Biochemist: The target is a TlpA family protein disulfide reductase from Acidobacteriota: MHHQEGEESLVRYLALATAVVLAACSSSGPRLIPLDAAGYSKLIADHKGQILLVDFWATWCEPCLKELPELARLQKRLPGRFKLLAISADEPEQEGEAVKVLLKSGLTPPFFIKRPGEDDAFIRTVDPVWSGALPAVFLYDRQGRRLRSFIGETQTSVIEAALAELR

The starting binder is a nanobody: QVQLQESGGGLVQPGGSLRLSCAASGFVDSIPIERWYRQAPGEEREFVAFIINYNGKTNYADSVKGRFTISRDNGKNTLYLQMNSLKPEDTAVYFCVARQNFVGESWGQGTQVTVSS

Computed backbone of the complex, before any changes:
Amino acid sequence: MHHQEGEESLVRYLALATAVVLAACSSSGPRLIPLDAAGYSKLIADHKGQILLVDFWATWCEPCLKELPELARLQKRLPGRFKLLAISADEPEQEGEAVKVLLKSGLTPPFFIKRPGEDDAFIRTVDPVWSGALPAVFLYDRQGRRLRSFIGETQTSVIEAALAELR
Amino acid sequence: QVQLQESGGGLVQPGGSLRLSCAASGFVDSIPIERWYRQAPGEEREFVAFIINYNGKTNYADSVKGRFTISRDNGKNTLYLQMNSLKPEDTAVYFCVARQNFVGESWGQGTQVTVSS
């Protein structure tokens, strides 16, 4: 008496198909969390209590690509001294490349990307005197106040010195 | 302001090839990334390919991978799209675009590509 053989075969096929679908969904790696201006403000507010370095970068920005791994190493050398948040200014079609760069640079999720459009409003929210030029690093104190802006190619030692001035 | 002008479109049979050109003029020496988009009648504009100026890295929409090649001649400020193994579904107006967050956006006027037997 074998009235259950066909049902077991179907269940096994469905389970295998489910496993294959799940494996395929993980092939692209972690996603970037999109931010508009309000999302940026919330991100800063959610990290009150921590010193933040917020790094704006893009896959097309050669000095950004040199700076990212240096900042990642600095965070590792100074555990608990600050949190590094990387925000890509890439367009959505570049997301895959941006994730590869972040992982190669030694960063771990979560990762962020500026949503397309509304550039002036976004820039004003971050720093009203910033032109949007990359690379850009913004230093926030534990109260969420922006203390320093490092616009353009900046040696990591300059950023490290600024961190040392904070408690 | 960057000004973009496409050329090289035309009528071609399936399996054929075309090479599109995009000449850039005006404020051109700091365009970091350049793109091709296309738009078929009644459709939204669709990403085709990009190239990053300083390192030549490229990416393609899945629908054109292996058939299209984007390239740039920095000495002439000219962007190219080599289109091989063309199919009827490639029929569209093709635009070159200089668009990037925080930098700005410029589109060419477009060039028509028609693939029909």
């Amino acid at each position: 008496m074998h009235h259950q053989e066909g049902e077991e075969s179907l269940v096994r096929y469905l389970a295998l198909a489910t496993a294959v679908v799940l494996a395929a969904c993980s092939s692209s790696g972690p996603r970037l969390i999109p931010l508009d201006a309000a999302g940026y403000s919330k991100l800063i507010a959610d990290h009150k209590g921590q010193i933040l370095l917020v790094d704006f970068w893009a896959t097309w920005c050669e000095p950004c690509l040199k700076e990212l791994p240096e900042l990642a190493r600095l965070q590792k050398r100074l555990p608990g001294r600050f949190k590094l948040l990387a925000i890509s200014a890439d367009e959505p079609e570049q997301e895959g490349e941006a994730v590869k760069v972040l992982l190669k640079s030694g960063l771990t999720p979560p990762f962020f990307i500026k949503r397309p459009g509304e550039d002036d409003a976004f820039i004003r929210t971050v720093d009203p005197v910033w032109s949007g030029a990359l690379p850009a690093v913004f230093l926030y104190d534990r109260q969420g106040r922006r203390l320093r802006s490092f616009i353009g190619e900046t040696q990591t030692s300059v950023i490290e010195a600024a961190l040392a001035e904070l408690r | 302001q960057v000004q973009l002008q496409e050329s090289g479109g035309g009528l071609v049979q399936p399996g054929g090839s075309l090479r599109l050109s995009c000449a850039a003029s005006g404020f051109v020496d700091s365009i970091p990334i350049e793109r091709w988009y296309r738009q078929a009648p009644g459709e939204e504009r669709e990403f085709v390919a990009f190239i990053i100026n300083y390192n030549g890295k490229t990416n393609y929409a899945d629908s054109v991978k292996g058939r299209f090649t984007i390239s740039r001649d920095n000495g002439k400020n000219t962007l190219y799209l080599q289109m091989n193994s063309l199919k009827p579904e490639d029929t569209a107006v093709y635009f070159c675009v200089a668009r990037q967050n925080f930098v700005g956006e410029s589109w060419g006027q477009g060039t028509q590509v028609t693939v029909s037997s």

Where do they meet?

Structural biologist: Numbering each chain sequentially, the target offers a patch around Trp60, a polar stretch containing Glu91, Glu93, Gln94 and Glu97, and a largely nonpolar pocket involving Ala89, Ile123, Trp130 and Gly132, beside Asp119. All structures and changes in binding here are predictions, not measurements.

Biochemist: As a first step, do Arg35Asn and Phe50Ser together hurt binding?

Structural biologist: Yes, they hurt predicted binding. In CDR1, Arg35 lies against the target's Glu91, forms a salt bridge with Glu93 and hydrogen-bonds to Gln94, which CDR2's Phe50 also touches. The variant cannot be placed reliably. Shorter side chains may fail to reach, though neither mutation can be blamed alone. The start remains the working design.

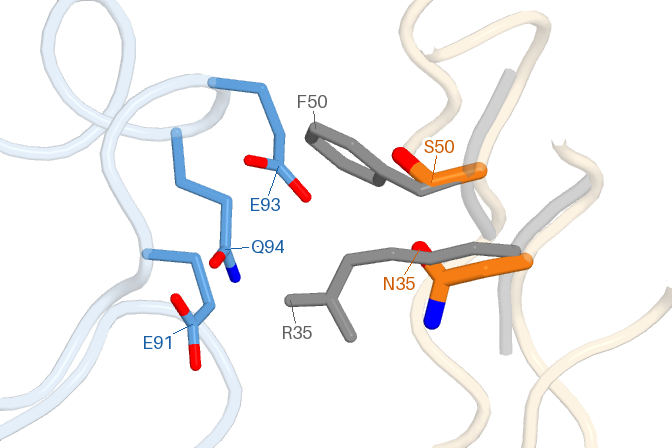
Arg35Asn and Phe50Ser overlaid on the earlier pose, with old side chains gray, new ones orange, and target Glu91, Glu93 and Gln94 blue. In every panel, a dashed line is a polar contact in that particular model; the text counts only contacts that most of the models share.

Biochemist: Does Asn101Trp bind more tightly or more loosely than the working design?

Structural biologist: More loosely, by prediction. This CDR3 asparagine hydrogen-bonds to the target's Lys114 and the backbone of Ala89 and Asp90. Tryptophan gives no dependable pose, perhaps because its bulk cannot fit that polar network.

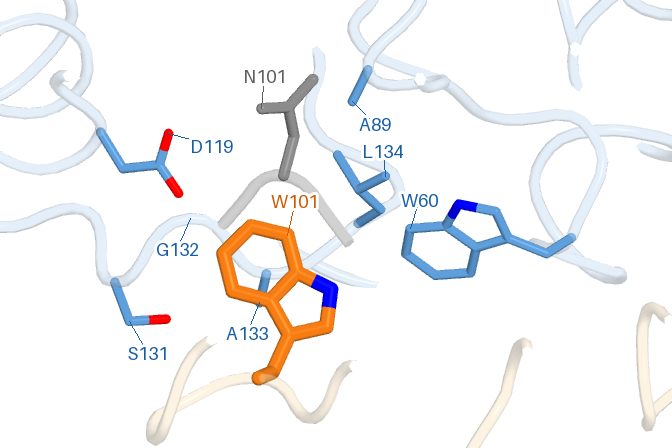
Asn101Trp overlaid on the earlier pose, near target Trp60, Ala89 and Gly132.

Biochemist: Would you expect Tyr54Arg to destabilise the complex?

Structural biologist: No, predicted stability stays about the same, and tyrosine is kept. This CDR2 position trades packing against the target's Trp60 and Glu62 for a salt bridge to Glu97, while the binder's Arg35 rearranges its contacts. Gains and losses plausibly cancel.

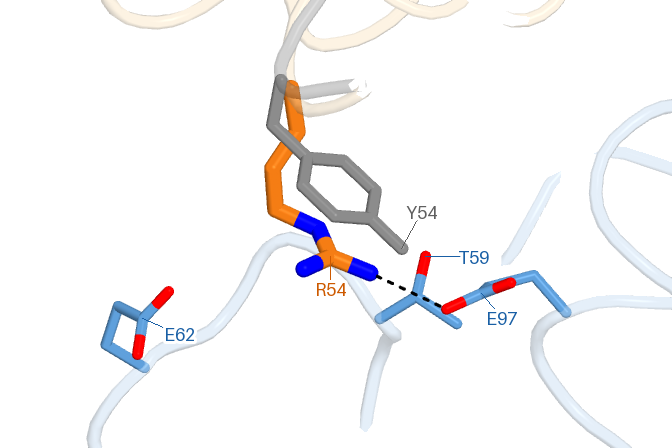
Tyr54Arg, with the old binder overlaid on the new pose, near target Thr59, Glu62 and Glu97.

Biochemist: Does Phe102Val hurt binding?

Structural biologist: No, it is predicted to help, and it joins the working design. In CDR3, valine keeps phenylalanine's contacts with the target's Lys114, Ile123, Trp130 and Gly132, gives up Ala89, Asp119 and Phe122, and gains Leu134. The smaller side chain may let the loop settle differently, allowing its new backbone hydrogen bond with target Gly132.

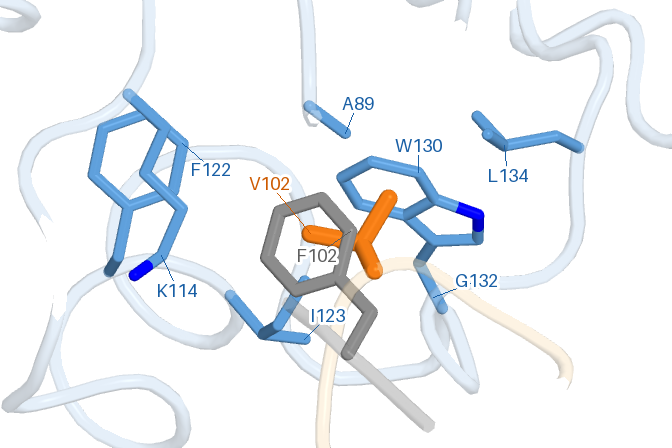
Phe102Val among target Ile123, Trp130, Gly132 and Leu134.

Biochemist: Is binding tighter or looser with Val103Pro?

Structural biologist: Far looser, in the prediction. The binder's Val103 rests against target Asp119 and Ile123, and the proline variant has no trustworthy placement. Proline removes a backbone NH and restricts the chain, which could distort CDR3 beside the pocket.

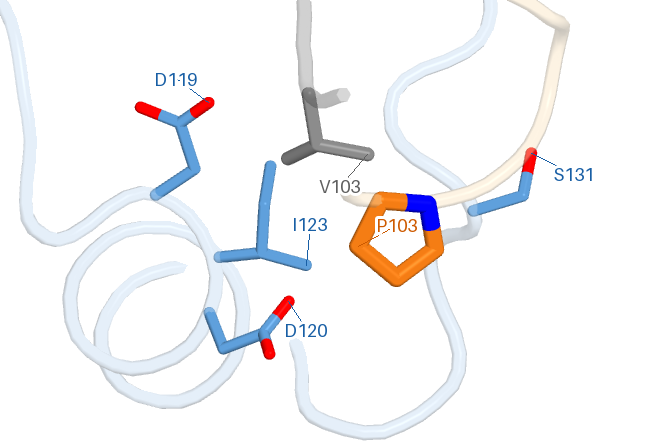
Val103Pro overlaid on the earlier pose, near target Asp119 and Ile123.

Biochemist: Would Phe50Pro destabilise the complex?

Structural biologist: Yes, severe destabilisation is expected. The binder's Phe50 leans on target Gln94, and no convincing pose emerges with proline. Besides removing the aromatic ring, it may disturb the strand supporting CDR2.

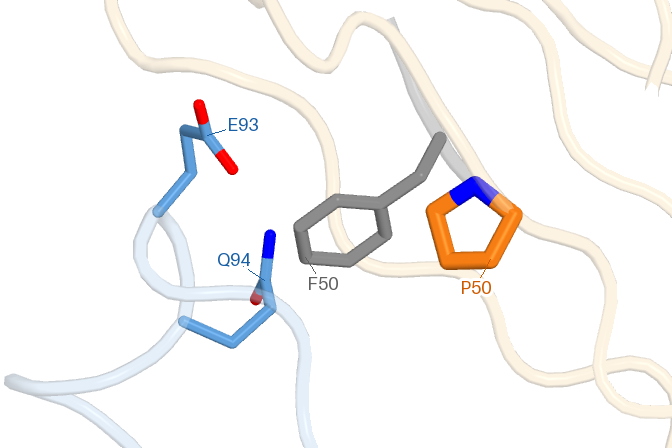
Phe50Pro beside target Glu93 and Gln94.

Biochemist: Do Pro32Asp, Phe50Tyr and Asn101Asp together hurt binding?

Structural biologist: Yes, predicted binding suffers badly. The original residues touch the target's Trp60, Gln94 and Gly132, respectively; where their replacements sit is uncertain. Adding two carboxylates near an acidic surface may cause repulsion, but this step isolates no mutation.

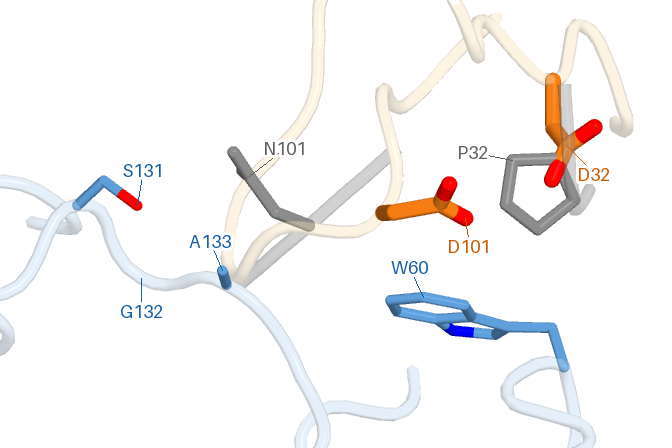
Asn101Asp and Pro32Asp near target Trp60, Ser131 and Gly132.

Biochemist: Does Asn101Gly bind more tightly or more loosely?

Structural biologist: More loosely, as modelled. In the working design, Asn101 sits against target Gly132, whereas glycine only grazes that residue and Trp60. Lost packing or a floppier loop may outweigh the salt bridge that the binder's Arg35 regains with target Glu93.

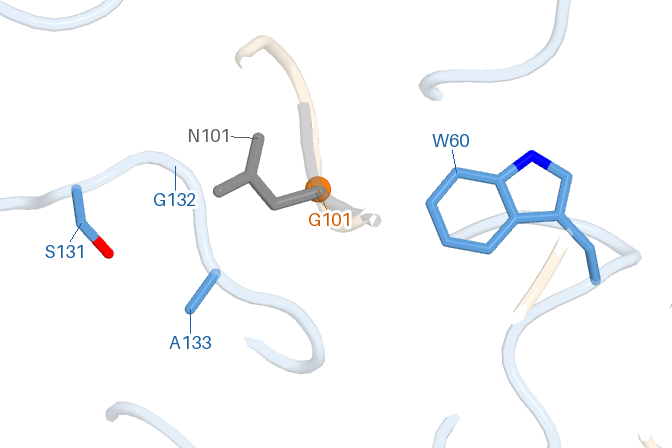
Asn101Gly near target Trp60 and Gly132.

Biochemist: Would you expect Arg99Thr, Asn101Tyr and Gly104Lys to destabilise the complex?

Structural biologist: Yes, the predicted complex is much less stable. Beforehand, CDR3's Arg99 touches target Trp60 and pairs with Glu91, its Asn101 meets target Gly132, and its Gly104 backbone hydrogen-bonds to target Asp119. The variant has no clear docking position. Crowding is possible, but the three effects cannot be separated.

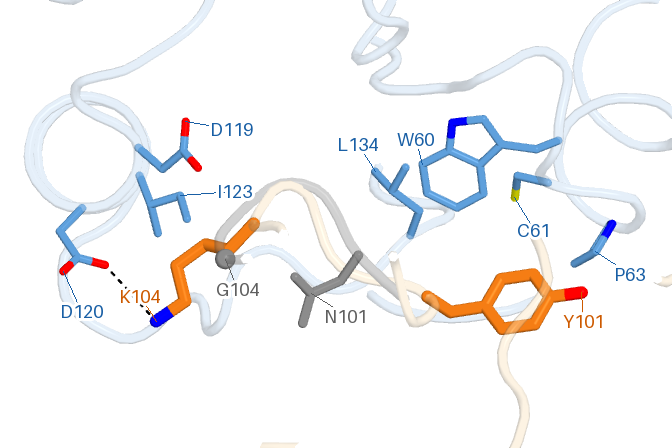
Asn101Tyr and Gly104Lys near target Trp60, Asp119 and Ile123.

Biochemist: Does Tyr54Phe hurt binding?

Structural biologist: No, it helps predicted binding greatly and is carried forward. Both rings lie against the target's Trp60, Glu62 and Leu65, so the contacts do not explain the gain. Possibly phenylalanine avoids the cost of partly burying a hydroxyl that has no partner.

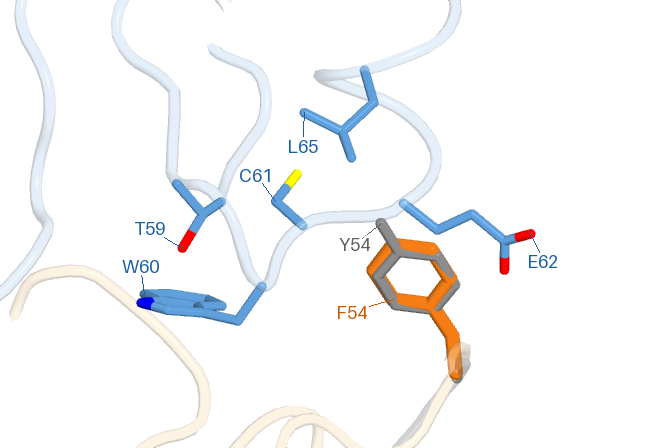
Tyr54Phe beside target Trp60, Glu62 and Leu65.

Biochemist: With Pro32Lys, Lys57Leu and Gly104Ser, is binding tighter or looser?

Structural biologist: Tighter, by prediction, so all three enter the working design. The binder's Lys32 touches target Trp60, as proline does. In CDR2, Leu57 still rests on target Glu97 but gives up the salt bridge. Binder position 104 goes from brushing target Asp119 to no consistent contact, while Val102 picks up target Ala89. No single mutation earns the credit, but that salt bridge appears dispensable here.

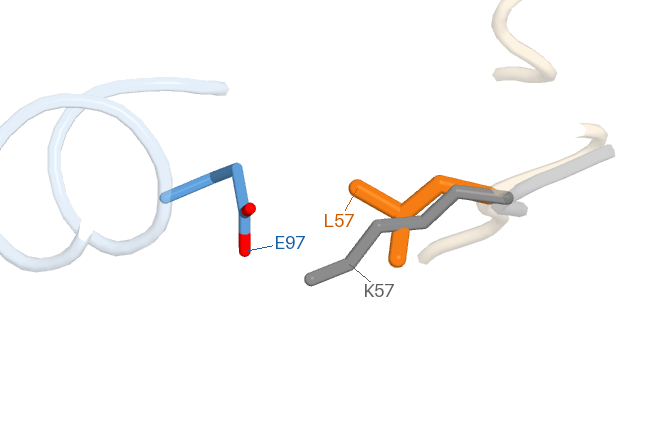
Lys57Leu beside target Glu97.

Biochemist: Would Phe54Lys destabilise the complex?

Structural biologist: Yes, a large loss of stability is predicted, and the binder's placement becomes unreliable. A flexible, charged lysine is probably a poor substitute for a flat ring against the target's Trp60, Glu62 and Leu65, despite the glutamate's opposite charge.

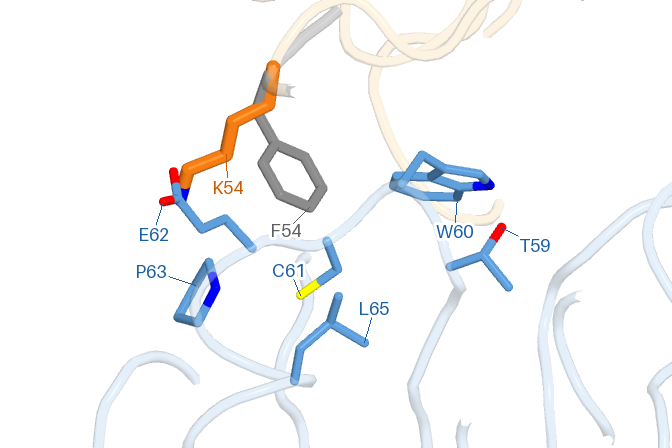
Phe54Lys overlaid on the earlier pose, near target Trp60, Glu62 and Leu65.

Biochemist: Do Arg99Gln and Glu105Lys hurt binding?

Structural biologist: No, they help computed binding, and both are kept. In CDR3, Gln99 retains contact with target Trp60 but loses arginine's salt bridge to Glu91. The binder's Glu105 puts a negative charge near that same glutamate, whereas Lys105 bridges both it and target Asp119. Turning repulsion into attraction is a plausible explanation, although neither mutation is tested alone.

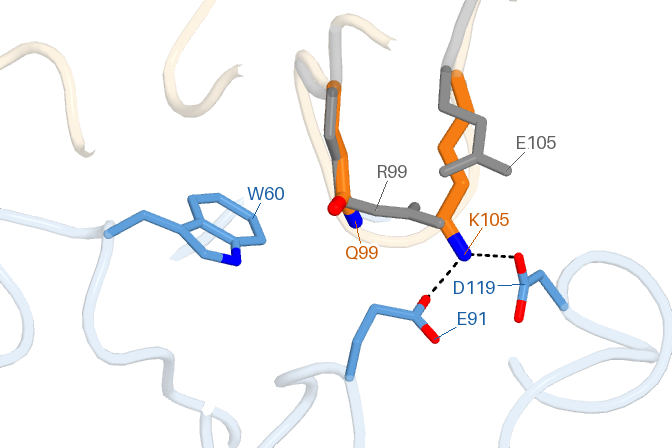
Arg99Gln and Glu105Lys with target Trp60, Glu91 and Asp119.

Biochemist: Do Lys32Leu, Arg35His and Val102Ser make binding tighter or looser?

Structural biologist: Much looser, as predicted. The binder's Leu32 keeps contact with target Trp60. Its His35, however, only skims target Glu91 and Gln94, losing the hydrogen bond to the latter and the salt bridge to Glu93. Its Ser102 exchanges valine's pocket contacts for a hydrogen bond to the backbone of target Ser131. Either loss could matter, and new backbone bonds from neighbouring CDR3 residues apparently cannot compensate.

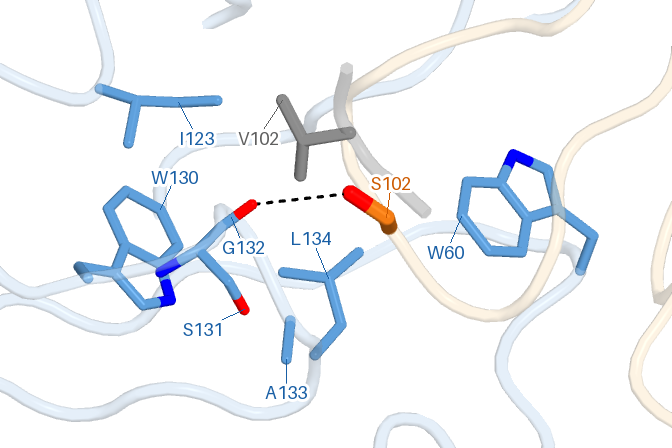
Val102Ser near target Ile123, Trp130 and Ser131.

Biochemist: Would you expect Ile52Arg with Leu57Phe to destabilise the complex?

Structural biologist: Yes, the modelled complex is strongly destabilised. CDR2's Ile52 nestles against target Thr59 and Trp60, while arginine instead pairs with Glu97. The binder's Phe57 touches that glutamate just as leucine does, and its Asn101 loses a hydrogen bond to target Ser131. The new salt bridge may not repay the lost packing, though the larger ring could also contribute.

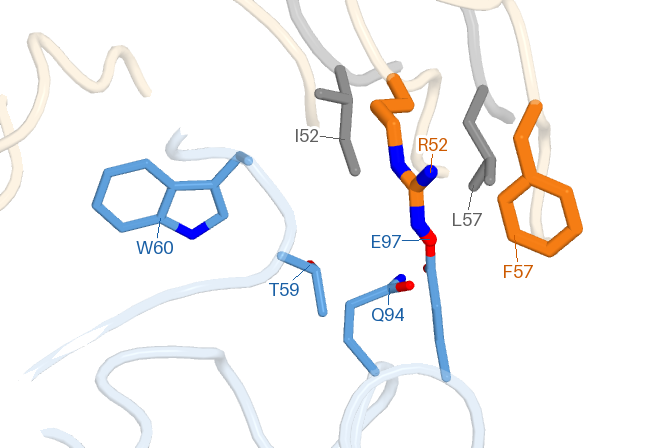
Ile52Arg and Leu57Phe near target Thr59, Trp60 and Glu97.

Biochemist: Does Phe54His hurt binding?

Structural biologist: No, predicted binding is essentially unchanged, and phenylalanine stays. Histidine keeps the contacts with target Trp60 and Glu62, loses Leu65, and hydrogen-bonds to the backbone of Thr59. A polar ring seems acceptable when it finds a partner.

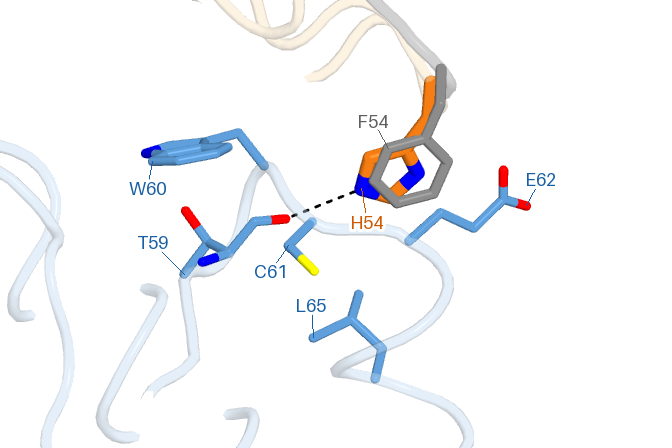
Phe54His beside target Thr59, Trp60, Glu62 and Leu65.

Biochemist: Which design is best overall?

Structural biologist: The one carrying Pro32Lys, Tyr54Phe, Lys57Leu, Arg99Gln, Phe102Val, Gly104Ser and Glu105Lys. It has a confidently modelled interface and is predicted to bind far better than the start: QVQLQESGGGLVQPGGSLRLSCAASGFVDSIKIERWYRQAPGEEREFVAFIINFNGLTNYADSVKGRFTISRDNGKNTLYLQMNSLKPEDTAVYFCVAQQNVVSKSWGQGTQVTVSS

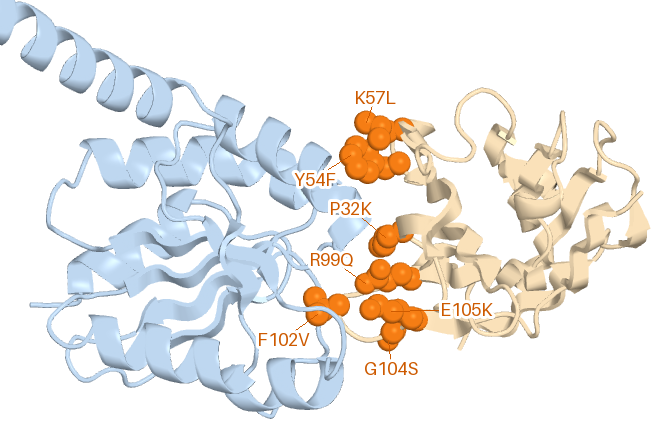
The final complex, with the target pale blue, the binder pale orange, and side chains that differ from the start as orange spheres.

Biochemist: What does this target want from a binder?

Structural biologist: The predictions favor packing around the target's Trp60, including isoleucine at binder position 52 and phenylalanine or histidine at 54. In the pocket by target Ile123 and Trp130, they prefer a compact valine to phenylalanine at binder position 102, flanked by Asn101 and Val103. They also favor designs with well-placed positive charges: the binder's Arg35 reaching target Glu93, and its Lys105 reaching target Glu91 and Asp119. The binder's aromatic Tyr37, Phe47 and Phe50 complete the contact with target Glu93 and Gln94.

They disfavor proline at binder positions 50 and 103, tryptophan or glycine at 101, and lysine at 54. With less certainty, because those mutations come in groups, they argue against adding acidic residues, shortening Arg35, making position 102 polar, or trading Ile52's packing for a salt bridge.